User: How does a nanobody grip a site that mixes exposed strand backbone, hydrophobic side chains and charges? The target is a BFN domain-containing protein from Nitrososphaerota.

Target sequence: MLGREDEYVSARISYVGFVDQVGLEGVVILKAEDGREFPMRAFSGEVARHISRFQEGDKGAIPTIYNLVEEIAAMADLMLTEVRVYQSGTVLRANLYFQGRKGEIVLRNYRASDSIALASYYDTPIKVRKSLFEEALEH

Starting nanobody: QLQLVESGGGLVQAGGSLRLSCTASGSALMMGWFRQGPGKEREFVASILVLDGSTYYVDSVKGRFTISRDNAKNTLYLQMNSLKSEDTAVYYCAAKVSGDKFGFKHWGKGTRVTVSS

In silico complex, binder last:
Amino acid sequence: MLGREDEYVSARISYVGFVDQVGLEGVVILKAEDGREFPMRAFSGEVARHISRFQEGDKGAIPTIYNLVEEIAAMADLMLTEVRVYQSGTVLRANLYFQGRKGEIVLRNYRASDSIALASYYDTPIKVRKSLFEEALEH
Amino acid sequence: QLQLVESGGGLVQAGGSLRLSCTASGSALMMGWFRQGPGKEREFVASILVLDGSTYYVDSVKGRFTISRDNAKNTLYLQMNSLKSEDTAVYYCAAKVSGDKFGFKHWGKGTRVTVSS
């Protein structure tokens, strides 16, 4: 709770797809409210397919691990309310914010791609560390 | 309708170099190169994301080919070095626009590259 909130900004997925023909690698473009964009690369095309399906409302055709996480969380009276994406070294990570009966629970240091897919499944806010958008401007 | 026009193909000796160009008539999200060798299916070679210039290559060309783009001229390049006979193909420029999630849907007519031994 005491982190600097001005270090994170709300973002939306403005694009999800593949960088190659067969779907070995996905790409997600995150767009901040001020219009700046940040591309997330270096993750499985399968996760990109899941993000796309969830954005289109297809959450129940064949249950996946995202369905399992929601079911287990619901059994524990936990609801995902926010995902925060940041860079650690050369990789993107995320913290998952769950609201429970006794307050907030934060699960830390997950892969950003899986966490964004889970956020898409829950239809919950994604926030991105502001510095990631500033670094993109240097290119 | 997005138009893609390739140029720069030709005959080159093995070990040599060649640079392909592709001029686009409009904005793209991602651009790439594909190739089709004699009797083969069209295969992916390389792509570049317009937003940040990040690239992706098929393993067989890594270290030999470089994809790049001139934003001001809306032109895509493929620098091909250390060419091998296996690189002989018709090379196609391709593009995705914002609505194209998983496949490239805009294609040029191709430019022929022949690598002689």
């Amino acid at each position: 709770m005491l982190g600097r909130e001005d270090e994170y900004v709300s973002a939306r997925i403005s694009y999800v797809g593949f960088v190659d023909q067969v779907g070995l690698e996905g790409v997600v473009i995150l767009k901040a409210e001020d219009g700046r964009e940040f591309p997330m690369r270096a993750f499985s095309g399968e996760v990109a397919r899941h993000i796309s399906r969830f954005q289109e409302g297809d959450k129940g055709a064949i249950p996946t691990i995202y369905n399992l996480v929601e079911e287990i969380a619901a059994m524990a009276d936990l609801m995902l309310t926010e995902v925060r994406v940041y860079q650690s070294g050369t990789v993107l990570r995320a913290n998952l914010y769950f609201q429970g009966r006794k307050g907030e629970i934060v699960l830390r240091n997950y892969r950003a791609s899986d966490s964004i897919a889970l956020a898409s499944y829950y239809d919950t806010p994604i926030k991105v560390r502001k510095s990631l958008f500033e670094e993109a401007l240097e290119h | 309708q997005l138009q893609l026009v390739e140029s720069g193909g030709g005959l080159v000796q093995a070990g040599g170099s060649l640079r392909l160009s592709c001029t686009a008539s409009g904005s793209a999200l991602m651009m790439g190169w594909f190739r089709q060798g004699p009797g083969k299916e069209r295969e992916f070679v390389a792509s570049i994301l317009v937003l940040d210039g990040s690239t992706y290559y098929v393993d067989s060309v890594k270290g030999r080919f470089t994809i790049s783009r001139d934003n001001a001229k809306n032109t895509l390049y493929l620098q091909m070095n250390s060419l091998k006979s296996e690189d002989t193909a018709v090379y196609y420029c391709a593009a995705k626009v914002s609505g194209d999630k998983f496949g490239f849907k805009h294609w040029g007519k191709g430019t022929r590259v022949t690598v002689s031994s």

Advisor: It has to cover the nonpolar surface while giving partners to the polar groups it buries. All structures and binding changes here come from computation, not experiment.

User: What does p.Leu29Ile do to the binder?

Advisor: Predicted binding is essentially unchanged. Either isomer rests against target Tyr15, so moving the branch point seems to matter little. The starting design stays.

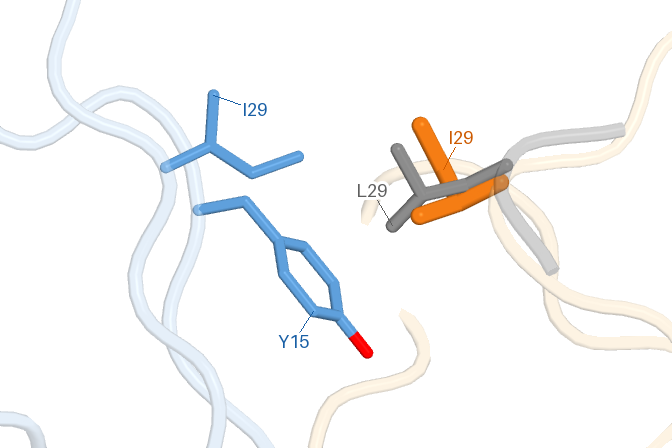
Binder p.Leu29Ile near target Tyr15 and Ile29, with the old side chain gray, the new one orange and target residues blue. Dashes in these pictures mark polar contacts in a single prediction; some don't hold up in repeat predictions, and the text doesn't count them.

User: What about p.Leu51Ser with p.Phe102Arg?

Advisor: The pair is predicted to diminish binding sharply. Binder Leu51 lies on target Ile29, Glu37 and Pro39, while binder Phe102 spans the target's strand at Gly17 and Phe18 and its helix at Ala48, Arg49 and Ser52. The variant cannot be placed reliably. Lost hydrophobic packing is plausible, but the replacements' effects cannot be separated.

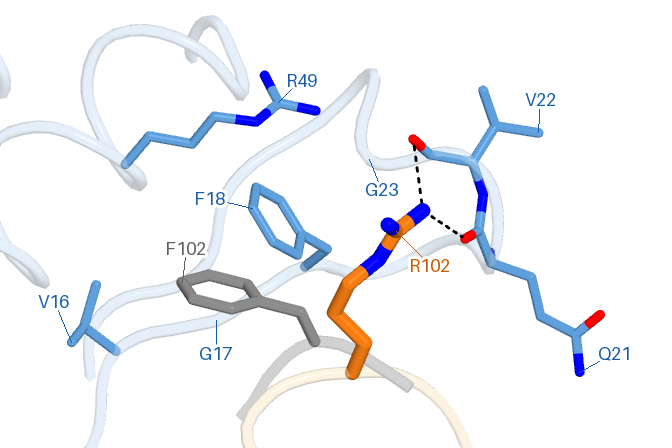
Binder p.Phe102Arg, with target residues including Gly17, Phe18 and Arg49.

User: And p.Lys101Leu?

Advisor: Predicted binding is greatly reduced. Binder Lys101 hydrogen-bonds through its backbone to target Tyr15 and Phe18, bonds to target Ser52 and forms a salt bridge with target Glu56. No dependable pose emerges with leucine, possibly because it lacks the charged tip that reaches the helix.

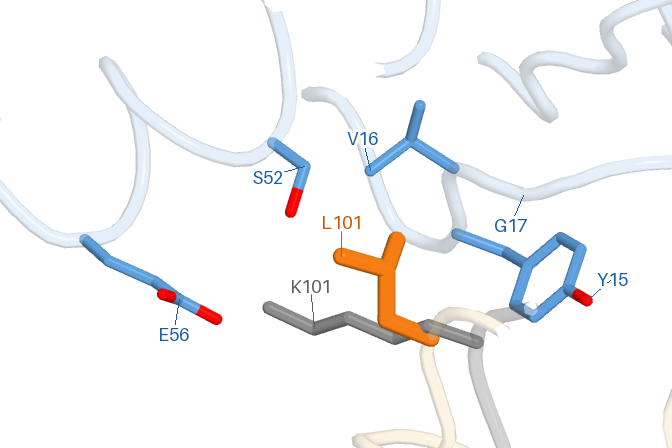
Binder p.Lys101Leu beside target Tyr15, Ser52 and Glu56.

User: How does p.Leu29Ile fare with p.Val97Thr?

Advisor: This variant is predicted to boost binding and becomes the best design so far. Binder Ile29 stays on target Tyr15, which Thr97 now grazes, whereas Val97 has no lasting contact. Since p.Leu29Ile alone is neutral, threonine probably contributes, by itself or in combination.

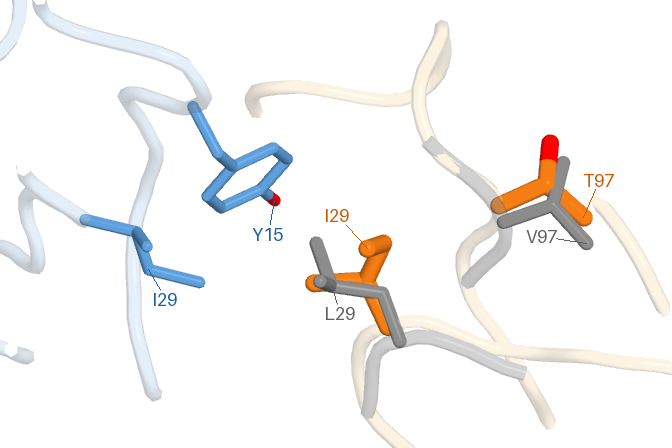
Binder p.Leu29Ile and p.Val97Thr near target Tyr15 and Ile29.

User: What happens with p.Asp100Lys and p.Phe104Ile?

Advisor: They are predicted to destabilize the complex severely. Beforehand, binder Asp100 hydrogen-bonds through its backbone to target Tyr15, and binder Phe104 has no persistent contact. The new pose is uncertain, so contacts cannot show whether the charge reversal or the lost ring is responsible.

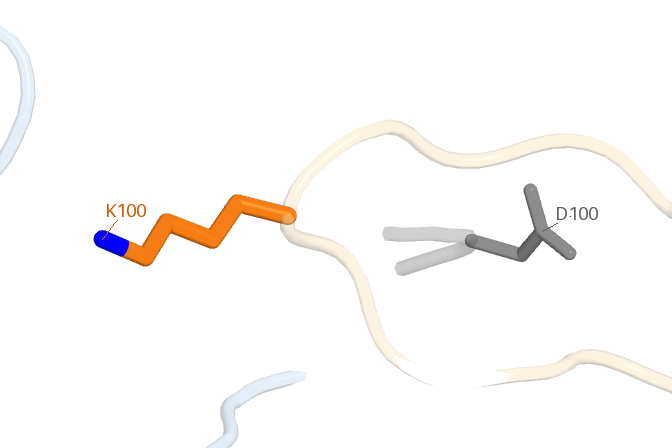
Binder p.Asp100Lys laid onto the earlier design's pose, with no target residue close enough to draw.

User: And p.Met30Thr?

Advisor: Predicted binding is much reduced. Binder Met30 sits against target Phe18 and Val19, but the shorter, more polar threonine keeps no regular contact. Binder Phe44 also leaves target Asp20, binder Leu49 leaves target Pro39, and binder Thr55 loses its backbone bond to target Arg41. A new salt bridge from binder Asp52 to that arginine apparently cannot compensate.

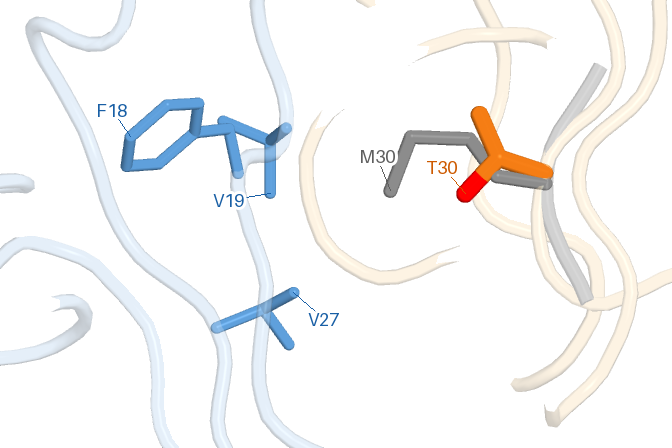
Binder p.Met30Thr beside target Phe18, Val19 and Val27.

User: What about p.Ile29Leu with p.Phe102Arg?

Advisor: Together they are predicted to diminish binding greatly. No trustworthy pose remains to compare with binder Ile29 on target Tyr15 and binder Phe102 between strand and helix. Leucine and isoleucine perform alike at position 29 in the starting design, so the likelier cause is a charge replacing the packed ring.

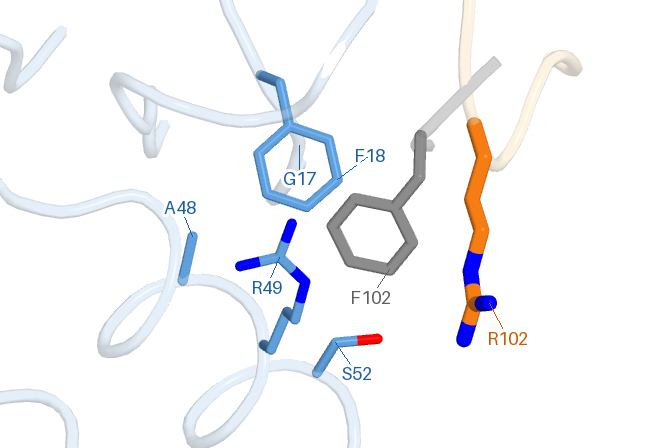
Binder p.Phe102Arg among target Gly17, Phe18, Ala48, Arg49 and Ser52.

User: How do p.Ser47Tyr and p.Lys96Val fare?

Advisor: Predicted binding is strongly reduced. Binder Ser47 and Lys96 hydrogen-bond to the backbone of target Val19 and Phe18, respectively, whereas their replacements simply lean on target Val19 and Tyr15. Binder Phe44 also loses target Asp20 and Gln21, and binder Tyr56 loses target Val19. Packing seems a poor substitute for those bonds, though neither replacement is tested alone.

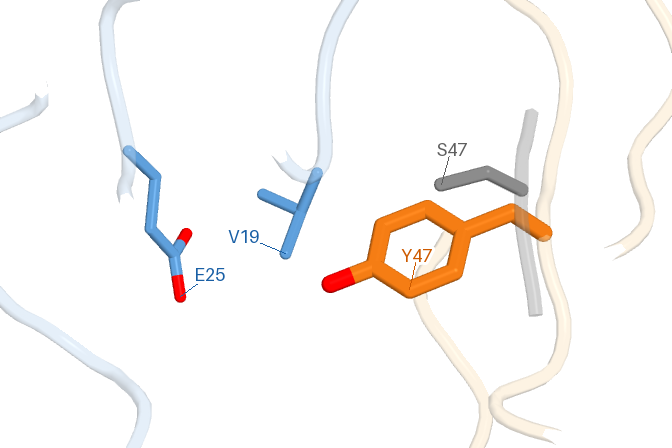
Binder p.Ser47Tyr near target Val19 and Glu25.

User: And p.Ile29Leu with p.Lys101Leu?

Advisor: This variant is predicted to destabilize the complex greatly. Binder Ile29's contact with target Tyr15 and binder Lys101's polar network and packing against target Val16 give way to an unresolved pose. That matches the result for p.Lys101Leu alone.

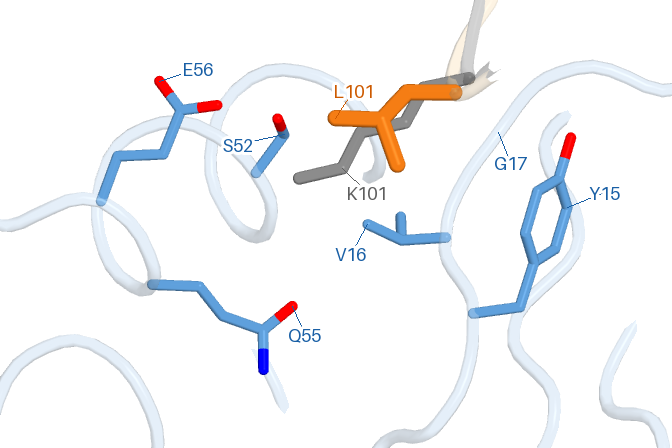
Binder p.Lys101Leu near target Tyr15, Val16, Ser52 and Glu56.

User: What do p.Ala28Pro and p.Tyr56Phe do?

Advisor: Predicted binding is improved, making this the best design so far. Binder position 28 has no sustained target contact either way. Without its hydroxyl, the ring at 56 keeps target Val19 and Asp20 but drops Glu25. These contacts do not explain the gain. Proline might stiffen the binder's loop, but neither replacement can take the credit alone.

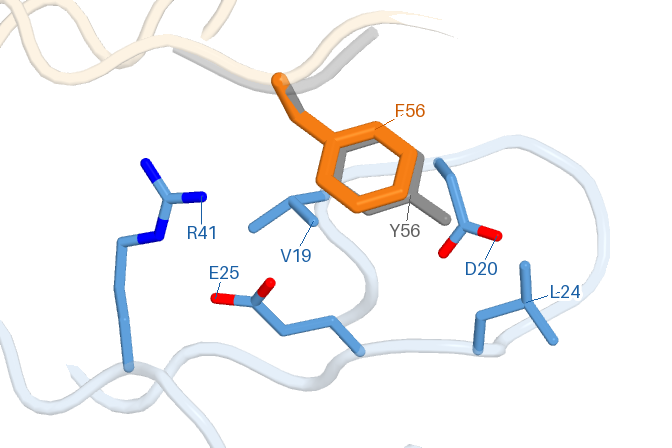
Binder p.Tyr56Phe beside target Val19, Asp20 and Glu25.

User: What about p.Leu51His?

Advisor: It is predicted to diminish binding substantially. Histidine still meets target Glu37 and Pro39, even adding a hydrogen bond to the Glu37 backbone, but loses leucine's contact with target Ile29. This patch appears to prefer an aliphatic side chain.

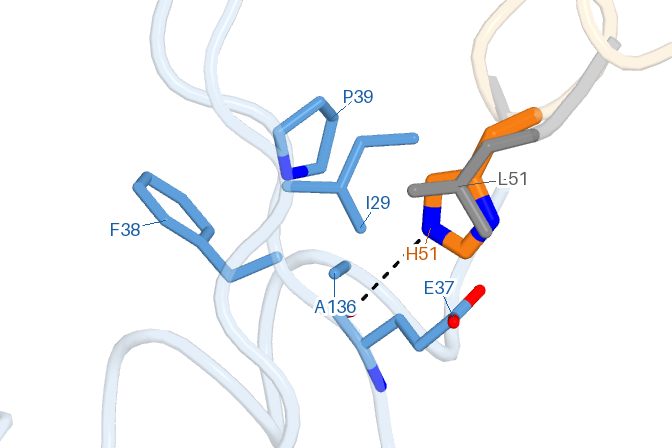
Binder p.Leu51His near target Ile29, Glu37 and Pro39.

User: And p.Asp52Ile with p.Lys101Val?

Advisor: Predicted binding is sharply reduced. Binder Asp52 originally rests on target Pro39, and the variant has no reliable placement. Valine cannot reproduce binder Lys101's salt bridge to target Glu56, which fits the leucine results, although position 52 may contribute.

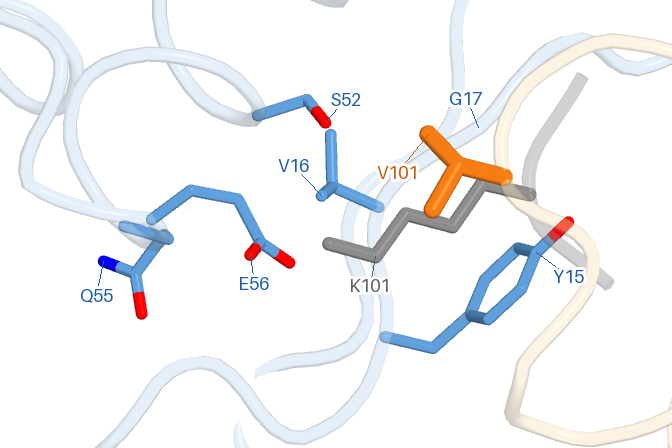
Binder p.Lys101Val beside target Tyr15, Ser52 and Glu56.

User: How does p.Met30Ile fare?

Advisor: It is predicted to stabilize the complex and is carried into the best design so far. Methionine here touches target Val19, while isoleucine meets target Tyr15, and binder Leu49 gains target Val27. Isoleucine and threonine are both beta-branched, so their opposite outcomes suggest that hydrophobic bulk matters here.

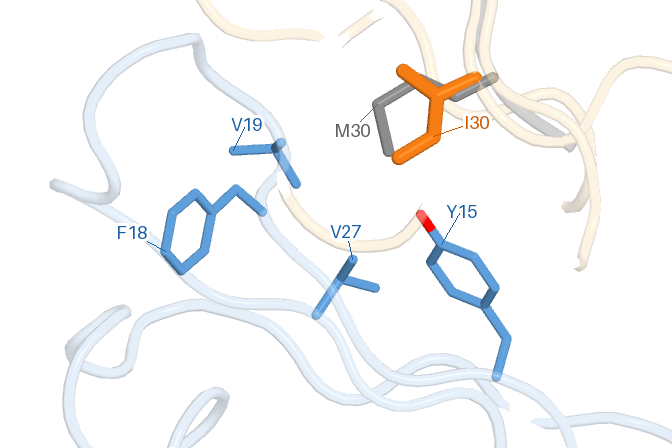
Binder p.Met30Ile among target Tyr15, Phe18, Val19 and Val27.

User: What happens with p.Phe56Tyr and p.Phe102Arg?

Advisor: Predicted binding is heavily reduced. Binder Tyr56 keeps target Val19 and Asp20 but loses Leu24 and Glu25. Binder Arg102 only brushes target Phe18 instead of spanning strand and helix, and neighboring Lys101 loses its hydrogen bonds to target Tyr15, Phe18 and Ser52. Every variant containing Arg102 fares poorly, which implicates it, though it never appears alone.

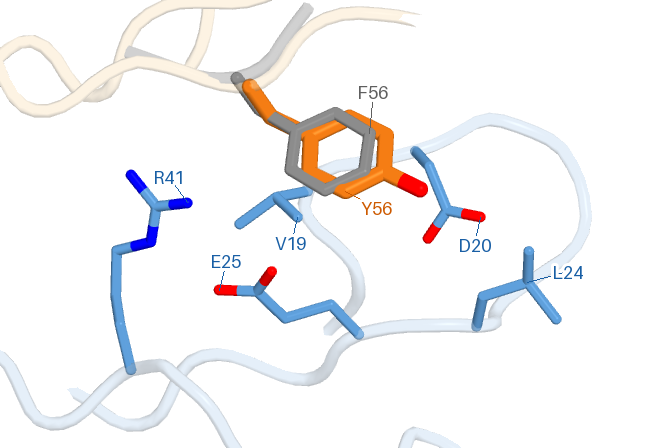
Binder p.Phe56Tyr near target Val19, Asp20, Leu24 and Glu25.

User: And p.Phe104Tyr?

Advisor: The replacement is predicted to diminish binding. Binder Phe104 skims target Val19, Asp20 and Gln21. Tyrosine hydrogen-bonds to the Val19 backbone, but binder Phe56 loses target Glu25. The new bond may not repay the cost of stripping water from the hydroxyl.

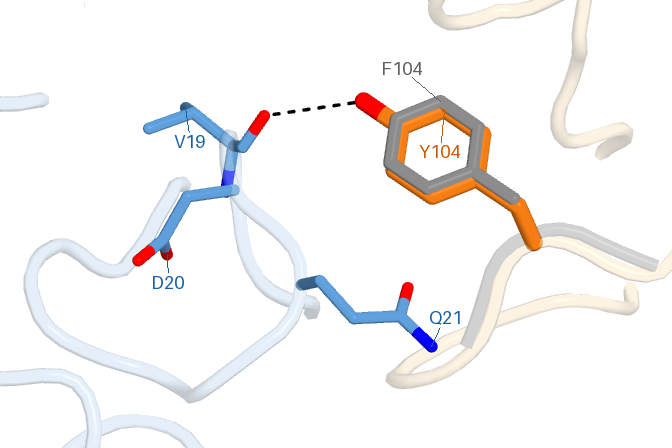
Binder p.Phe104Tyr beside target Val19, Asp20 and Gln21.

User: Which design ranks highest overall?

Advisor: The one carrying p.Ala28Pro, p.Leu29Ile, p.Met30Ile, p.Tyr56Phe and p.Val97Thr. Its predicted binding is greatly improved over the start, and its interface is modelled with confidence.

Final sequence: QLQLVESGGGLVQAGGSLRLSCTASGSPIIMGWFRQGPGKEREFVASILVLDGSTFYVDSVKGRFTISRDNAKNTLYLQMNSLKSEDTAVYYCAAKTSGDKFGFKHWGKGTRVTVSS

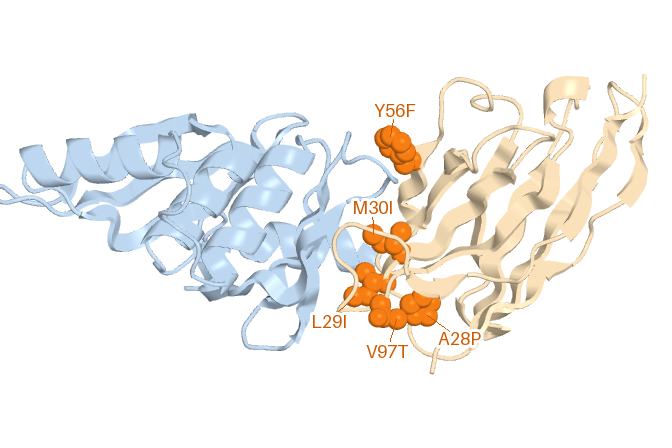
The whole final complex, with the target pale blue, the binder pale orange and side chains that differ from the start as orange spheres.

User: What does this target want from a binder?

Advisor: The predictions favor hydrogen bonds along the target's Tyr15 to Val19 stretch, surrounded by hydrophobic packing. Binder Ser47, Lys96 and the backbone at 100 and 101 supply those bonds, while the Lys101 side chain reaches target Ser52 and Glu56.

For packing, they favor binder Phe102 between strand and helix, Leu51 against target Ile29 and Pro39, and Ile30 against target Tyr15. Binder position 29 accepts leucine or isoleucine, while Pro28, Phe56 and Thr97 are supported only in combinations.

They disfavor small polar or imidazole side chains in place of the hydrophobic ones at binder positions 30 and 51, respectively, aliphatic residues at 101, tyrosine at 104 and probably arginine at 102. An added hydrogen bond or salt bridge is no assurance of better predicted binding when existing packing is lost.